Biochemist: This site on a YgiT-type zinc finger protein from Selenomonas mixes greasy side chains with acidic ones and exposed loop backbone. How does an antibody Fv cover the first without leaving the polar groups unpaired?

The target is: MKRTLDNEITCMVCGGDAILKYGDYERNGIVHHDFPYWECSQCGEKHYDIDMLIELDEREKKVKATA

The starting design is: VH: DVQLQESGPGLVKPSQSLSLTCTVTGYPITMINLINWIRQFPGNKLEWMGYISSSGRTNYNPSLKSRISITRDTSKNQFFLQLNSVTTEDTATYYCAIIFYSYSYWGQGTLVTVSA VL: DIVLTQSPTIMSVSPGEKVTLTCSASSSVNTKFFYWYQQKPGSSPKVWIYSTSNLASGVPARFSGSGSGTSYSLTISSMEAEDAASYFCLQNDKGRFTFGGGTKLELK

Predicted complex (target, then binder):
Amino acid sequence: MKRTLDNEITCMVCGGDAILKYGDYERNGIVHHDFPYWECSQCGEKHYDIDMLIELDEREKKVKATA
Amino acid sequence: DVQLQESGPGLVKPSQSLSLTCTVTGYPITMINLINWIRQFPGNKLEWMGYISSSGRTNYNPSLKSRISITRDTSKNQFFLQLNSVTTEDTATYYCAIIFYSYSYWGQGTLVTVSA
Amino acid sequence: DIVLTQSPTIMSVSPGEKVTLTCSASSSVNTKFFYWYQQKPGSSPKVWIYSTSNLASGVPARFSGSGSGTSYSLTISSMEAEDAASYFCLQNDKGRFTFGGGTKLELK
């Protein structure tokens, strides 16, 4: 997975600064480490890159098919 | 792929409430920002009605604030619009839509006619 | 709320001509949250340009967008028949979205 992510984006909800963070994301019994998101420092709203979610969804389907 | 579909009654009487459902497939609605209700009047004008955020926070068009409610059911991956005290001026095609930076996903729209 | 004004309401253009659609804002707009949508009869609106100048997937290279502050435009370098549609601008100001009134672009 190749991407360039801004360290900071403008929050869609409040206009504050949303800061790039990485954390664990668990879905369908699979833990994805270092999953990127932006968290607004003003209102706390989390923003996810939808292209990355599409890729992870496809990866999870392949893992389940082989399990 | 994210897909949205509106459903609900196409005919509503004046003074009653308009209730619509947006069913989202492809991703959990707790990870998608923002999901909006938008309507289009006869004559083509678009009006943003409000949204619900991935965390469940709502924001409404001030012109509708006294009459509108947007809610969700995360277990069904659905969003709901309720518009109270409707008049014939609320006749429009209602869309649910995701608008997120580079992404835009819209349902096909559902016509709601308010008529006695 | 920020009011977006599009004029003219209807524009008729011959094939091959350059088209410029304009959108004026009542106060400064965040360029990252400024959009153009295209809508054809019987279909829902489709994002055409996002963040002022970025073409959405599948949009022909003859389209471009520009602007800053209160003045924004969509340009078609050479009008094609398939470009006839209604075009709407949209902005998001701290979670408050507003649409322009639209311009219907017709082929002469």
């Amino acid at each position: 997975m190749k991407r360039t992510l801004d360290n900071e984006i403008t929050c869609m909800v409040c206009g504050g600064d949303a800061i790039l963070k990485y954390g664990d994301y668990e879905r369908n019994g699979i833990v994805h480490h270092d999953f990127p998101y932006w968290e607004c420092s003003q209102c706390g709203e989390k923003h996810y890159d939808i292209d990355m979610l599409i890729e992870l969804d496809e990866r999870e389907k392949k893992v389940k098919a082989t399990a | 792929d994210v897909q949205l579909q509106e459903s609900g009654p196409g005919l509503v009487k004046p003074s009653q409430s308009l209730s619509l459902t947006c069913t989202v497939t492809g991703y959990p609605i707790t990870m998608i920002n923002l999901i909006n209700w938008i309507r289009q009047f006869p004559g083509n004008k678009l009006e943003w009605m409000g949204y619900i955020s991935s965390s469940g926070r709502t924001n409404y068009n001030p012109s509708l604030k006294s009459r509108i409610s947007i809610t969700r059911d995360t277990s069904k991956n659905q969003f709901f619009l309720q518009l109270n005290s409707v008049t014939t001026e609320d006749t429009a095609t209602y869309y649910c839509a995701i608008i997120f930076y580079s992404y835009s996903y819209w349902g096909q729209g559902t016509l709601v006619t308010v008529s006695a | 709320d920020i009011v977006l004004t599009q004029s003219p309401t209807i524009m008729s253009v011959s094939p091959g001509e350059k088209v410029t659609l304009t959108c004026s804002a009542s106060s400064s707009v965040n360029t990252k949250f400024f959009y153009w949508y295209q809508q054809k009869p019987g279909s829902s609106p489709k994002v055409w340009i996002y963040s002022t100048s970025n073409l959405a997937s599948g949009v022909p290279a003859r389209f471009s967008g520009s602007g800053s502050g209160t003045s924004y435009s969509l340009t078609i370098s050479s009008m094609e028949a398939e470009d006839a549609a209604s075009y709407f601008c949209l902005q998001n100001d701290k979670g408050r979205f507003t649409f322009g009134g639209g311009t219907k672009l017709e082929l002469k």

Structural biologist: The structures and every shift in binding are computed, not measured. HC and LC are the binder's heavy and light chains, and numbering is sequential along each chain.

Biochemist: Would the first trial, HC S53D, R57K and I99P, strengthen the grip?

Structural biologist: No, the predicted grip is far weaker, and the complex cannot be placed reliably. HC Ser53 and Arg57 originally bond to target Glu45, so Asp53 may bring like charges together. Pro99 could also distort CDR-H3. The mutations are dropped.

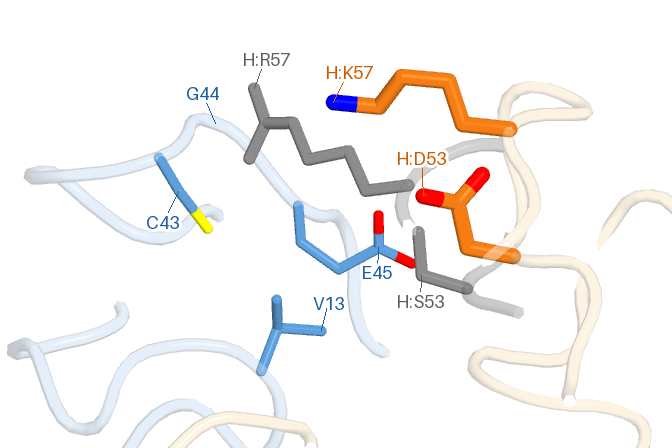
HC S53D and R57K near target Cys43 and Glu45, with old side chains gray, new ones orange and target residues blue. Each close-up shows one of several predicted models, with close polar atoms joined by dashes; some don't hold up in repeat predictions, and the text doesn't count them.

Biochemist: True or false: HC L34V, R57S and Y101S strengthen binding.

Structural biologist: False; predicted binding gets weaker. HC Val34 only grazes target Met12, and Ser57 loses the salt bridge to target Glu45. HC Ser101 gives up tyrosine's contacts with target Ile9, Met12, His47 and the Thr10 backbone. Any of these shortenings could be responsible.

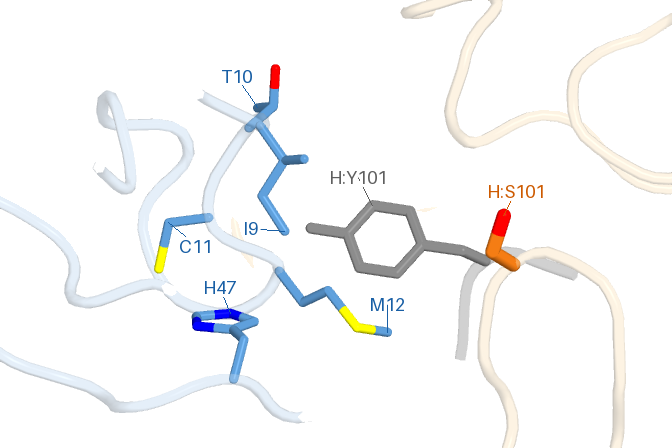
HC Y101S beside target Ile9, Thr10, Met12 and His47.

Biochemist: If HC S55L and Y105D and LC N92D were made, would binding suffer?

Structural biologist: No, it is predicted to hold steady. HC Leu55 rests against target Glu45 instead of hydrogen-bonding, HC Asp105 leaves target Ile50, and LC Asp92 loses the bond to target Met12's backbone. New contact between LC Phe97 and that methionine may compensate. We keep the starting design.

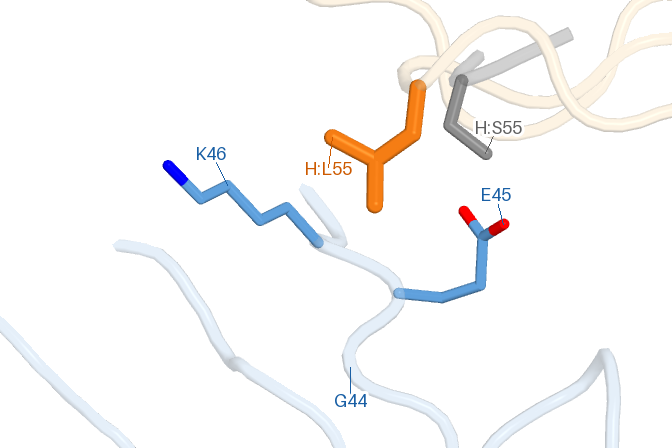
HC S55L beside target Glu45 and Lys46.

Biochemist: How would you describe the impact of HC P28E, S55H and Y101H?

Structural biologist: Negative, by prediction. HC Glu28 gains a hydrogen bond to target Tyr25, and HC His55 keeps one to target Glu45. But HC His101 merely brushes target Ile9, so losing the tyrosine is again a suspect.

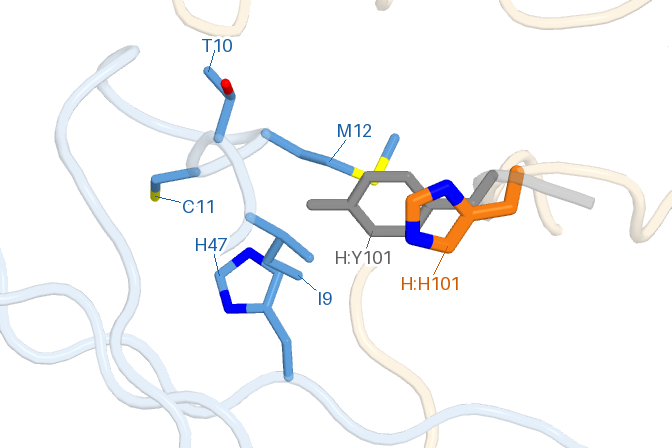
HC Y101H beside target Ile9, Thr10, Met12 and His47.

Biochemist: Is HC M31P with LC K32R and F33L an upgrade?

Structural biologist: Yes, a predicted upgrade, and now the best design so far. Where lysine had no stable partner, LC Arg32 forms a salt bridge with target Glu8 and touches Thr10. LC Leu33 still covers target Thr10 and Met12. HC Pro31 keeps target Leu53 but loses Tyr25 and Tyr48. The charge pair may help, as may proline stiffening its loop, but neither is isolated.

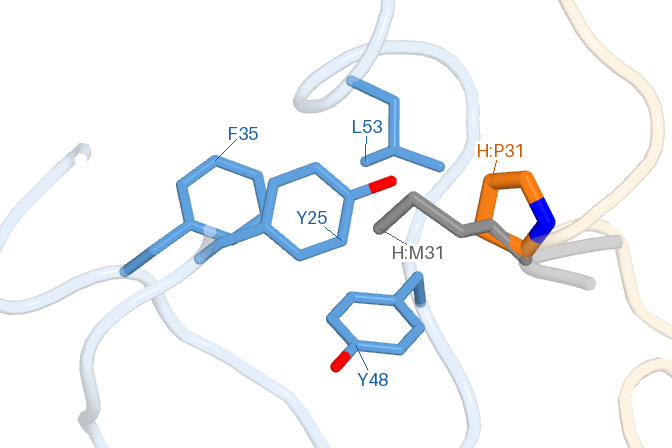
HC M31P near target Tyr25, Tyr48 and Leu53.

Biochemist: Would LC N92M tighten that design's hold?

Structural biologist: No, it weakens the modelled grip. Methionine still touches target Met12 but cannot hydrogen-bond to its backbone. Since aspartate lost that bond in a neutral trial, the longer side chain may be part of the trouble.

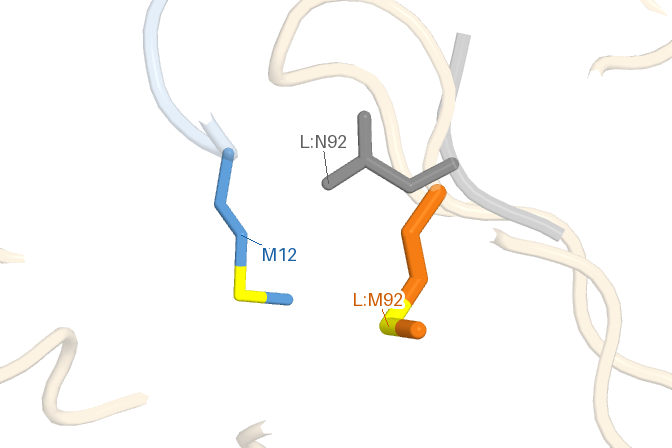
LC N92M beside target Met12.

Biochemist: True or false: HC I32V improves binding.

Structural biologist: False; predicted binding is essentially unchanged, and we keep isoleucine. The shorter valine loses target Ile50, while HC Asn33 shifts its hydrogen bonding from target Glu45 and Lys46 to the Tyr48 backbone. CDR-H1 seems able to adjust.

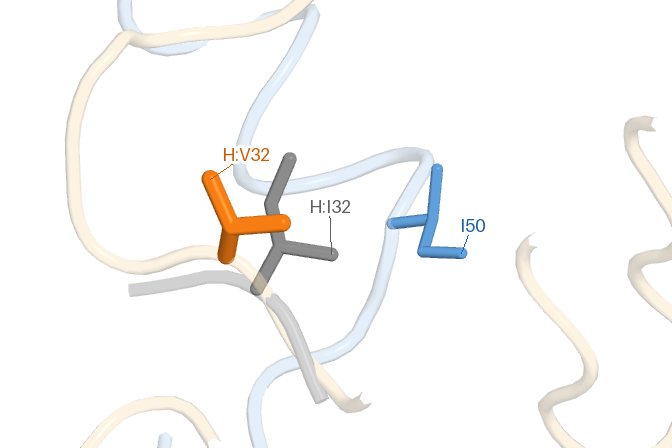
HC I32V near target Ile50.

Biochemist: Would binding suffer with HC S53V?

Structural biologist: No, it should hold steady in the model. Valine gives up serine's hydrogen bond to target Glu45, while HC Tyr51 gains one to target Met12's backbone. Serine stays, but its bond looks dispensable.

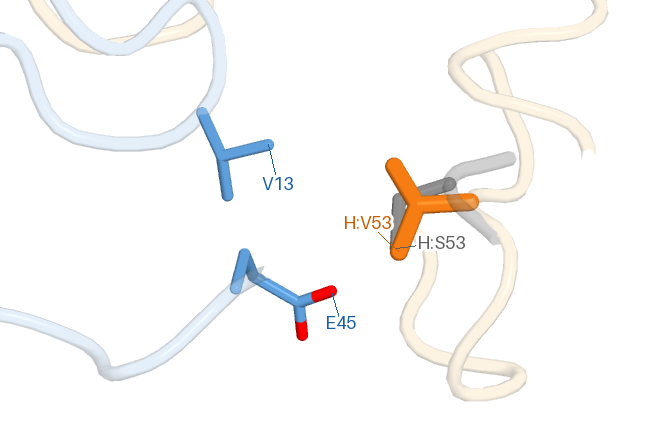
HC S53V beside target Val13 and Glu45.

Biochemist: What is the impact of HC L34H with LC L33G and G95S?

Structural biologist: Most likely negative, the prediction says. HC His34 adds a bond to target Met12's backbone, and LC Ser95 trades glycine's backbone bond with that residue for one to target Cys14. LC Gly33 abandons target Thr10 and Met12, and several HC bonds to target Glu45 vanish. The new polar contacts apparently cannot cover the losses.

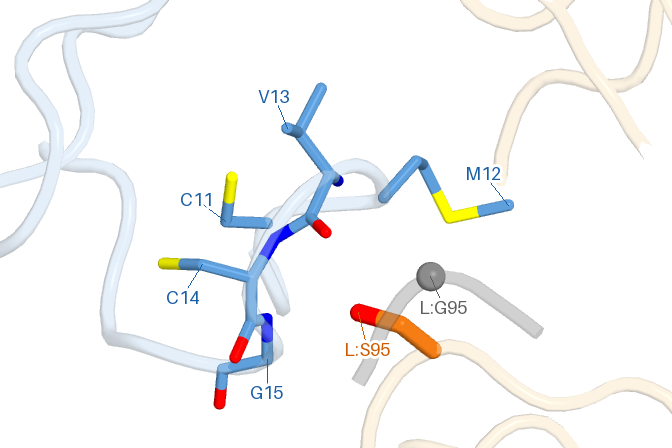
LC G95S beside target Met12, Val13 and Cys14.

Biochemist: Is HC I98S an upgrade?

Structural biologist: No, more of a predicted sidegrade, and it is not kept. Isoleucine only skims target Ile50 and serine has no lasting contact, so there is probably little to lose.

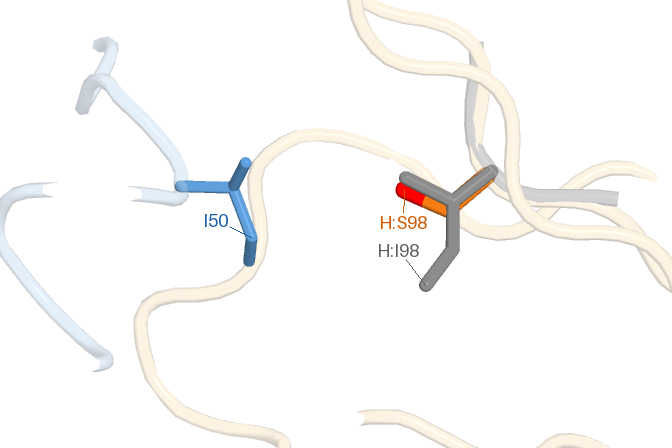
HC I98S near target Ile50.

Biochemist: Would HC I35L strengthen the grip?

Structural biologist: Yes, predicted binding strengthens, making this the best design so far. Neither side chain has a stable target contact, and LC Arg32 even loses its salt bridge to target Glu8. The contacts don't explain the gain; better packing within the binder is one guess.

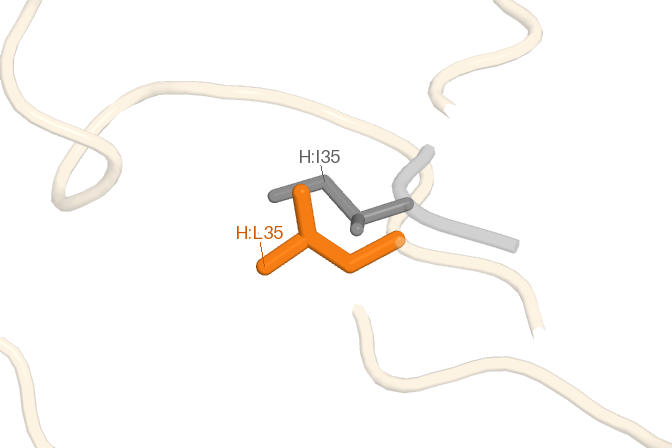
HC I35L, with no target residue close enough to draw.

Biochemist: True or false: HC Y101W strengthens binding.

Structural biologist: False; computed binding gets weaker. Tryptophan touches target Ile9 and Thr10 but loses tyrosine's Met12 contact and its bonds to the Thr10 and Met12 backbone. HC Tyr103 also loses its bonds to target Asp51. With serine and histidine, this suggests position 101 needs tyrosine's particular shape and hydrogen bonding.

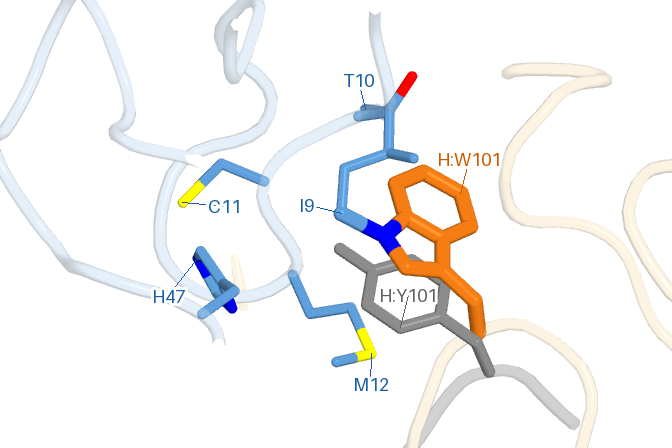
HC Y101W beside target Ile9, Thr10 and Met12.

Biochemist: If HC Y27I and R57K and LC F34L were made, would binding suffer?

Structural biologist: No, predicted binding actually improves, giving a new best design so far. HC Ile27 sheds tyrosine's hydrogen bonds to target Arg27 and Leu53 but adds Ile50 to its contacts with Leu53 and Ile54. An aliphatic side chain plausibly suits that greasy helix. HC Lys57 loses the bond to target Cys43's backbone but keeps the Glu45 salt bridge, so lysine probably wasn't the first trial's problem. LC position 34 stays out of contact. The three share the credit.

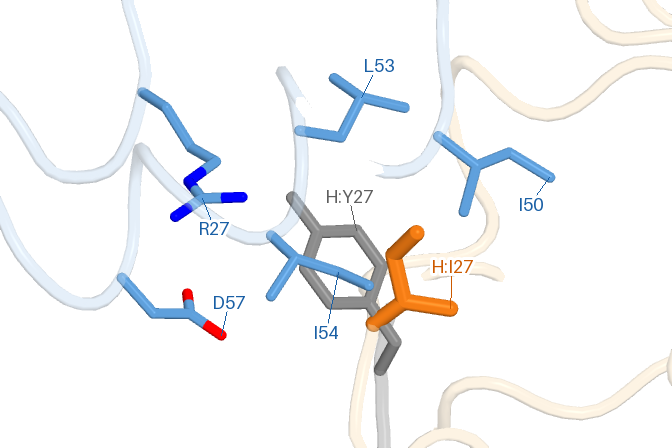
HC Y27I beside target Arg27, Ile50, Leu53 and Ile54.

Biochemist: How would you rate HC F100Y and Y105F with LC L33M?

Structural biologist: Negative, on the prediction. HC Tyr100 gains target Ile50 and a bond to the Tyr48 backbone, but leaves Ile9 and Trp38. HC Phe105 still meets target Ile50, and LC Met33 still meets target Thr10. The added hydroxyl may draw ring 100 from a better seat, though this trial cannot single it out.

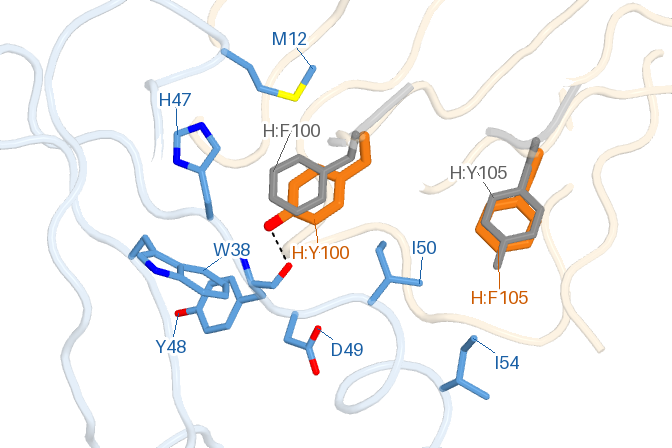
HC F100Y and Y105F near target Met12, Trp38, Tyr48 and Ile50.

Biochemist: Is HC S53M an upgrade?

Structural biologist: No, a predicted downgrade. Methionine lies against target Val13 and Glu45 without serine's hydrogen bond, and HC Ser54 loses bonds to target Glu45 and Lys46. Since valine is tolerated, the extra length probably disturbs the loop.

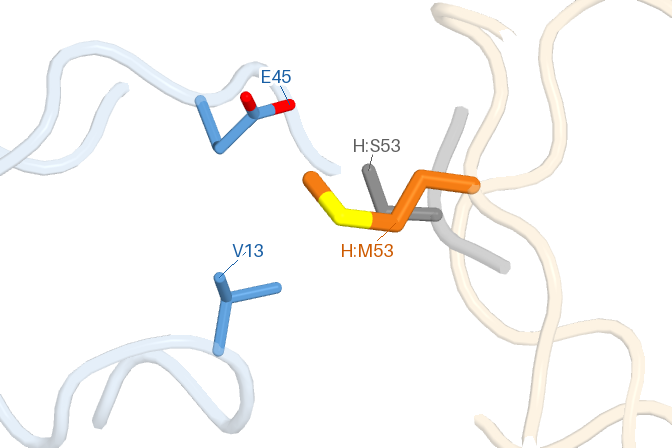
HC S53M beside target Val13 and Glu45.

Biochemist: Which design is best overall?

Structural biologist: The one with HC Y27I, M31P, I35L and R57K, plus LC K32R, F33L and F34L. Its predicted binding is far better than the start's, and its interface is modelled with confidence.

Its sequence is: VH: DVQLQESGPGLVKPSQSLSLTCTVTGIPITPINLLNWIRQFPGNKLEWMGYISSSGKTNYNPSLKSRISITRDTSKNQFFLQLNSVTTEDTATYYCAIIFYSYSYWGQGTLVTVSA VL: DIVLTQSPTIMSVSPGEKVTLTCSASSSVNTRLLYWYQQKPGSSPKVWIYSTSNLASGVPARFSGSGSGTSYSLTISSMEAEDAASYFCLQNDKGRFTFGGGTKLELK

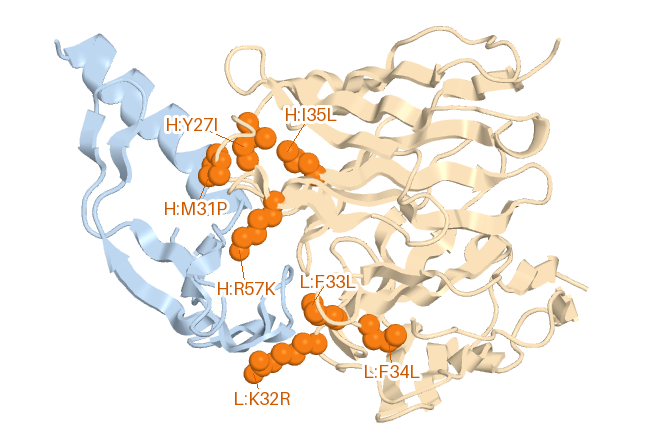
The final complex, with the target pale blue, the binder pale orange and changed side chains as orange spheres.

Biochemist: So what does this target want?

Structural biologist: The predictions favor nonpolar cover for target Ile9 and Met12, centered on HC Phe100 and Tyr101 and supported by HC Leu34. They favor backbone hydrogen bonds in the same region, from HC Tyr101 and LC Asn92. Target Glu45 suits small residues at HC 53 and 54, ideally serines, and a positive charge at HC 57. The target's Ile50, Leu53 and Ile54 suit aliphatic HC Ile27, with HC Pro31 alongside. HC Tyr103 bonds to target Asp49 and Asp51, LC Arg32 pairs with target Glu8, and leucine is preferred at HC 35, away from the contact surface.

The predictions argue against replacing HC Tyr101, putting a long side chain at HC 53 or LC 92 and, less certainly, placing an acid beside target Glu45 or a proline at HC 99.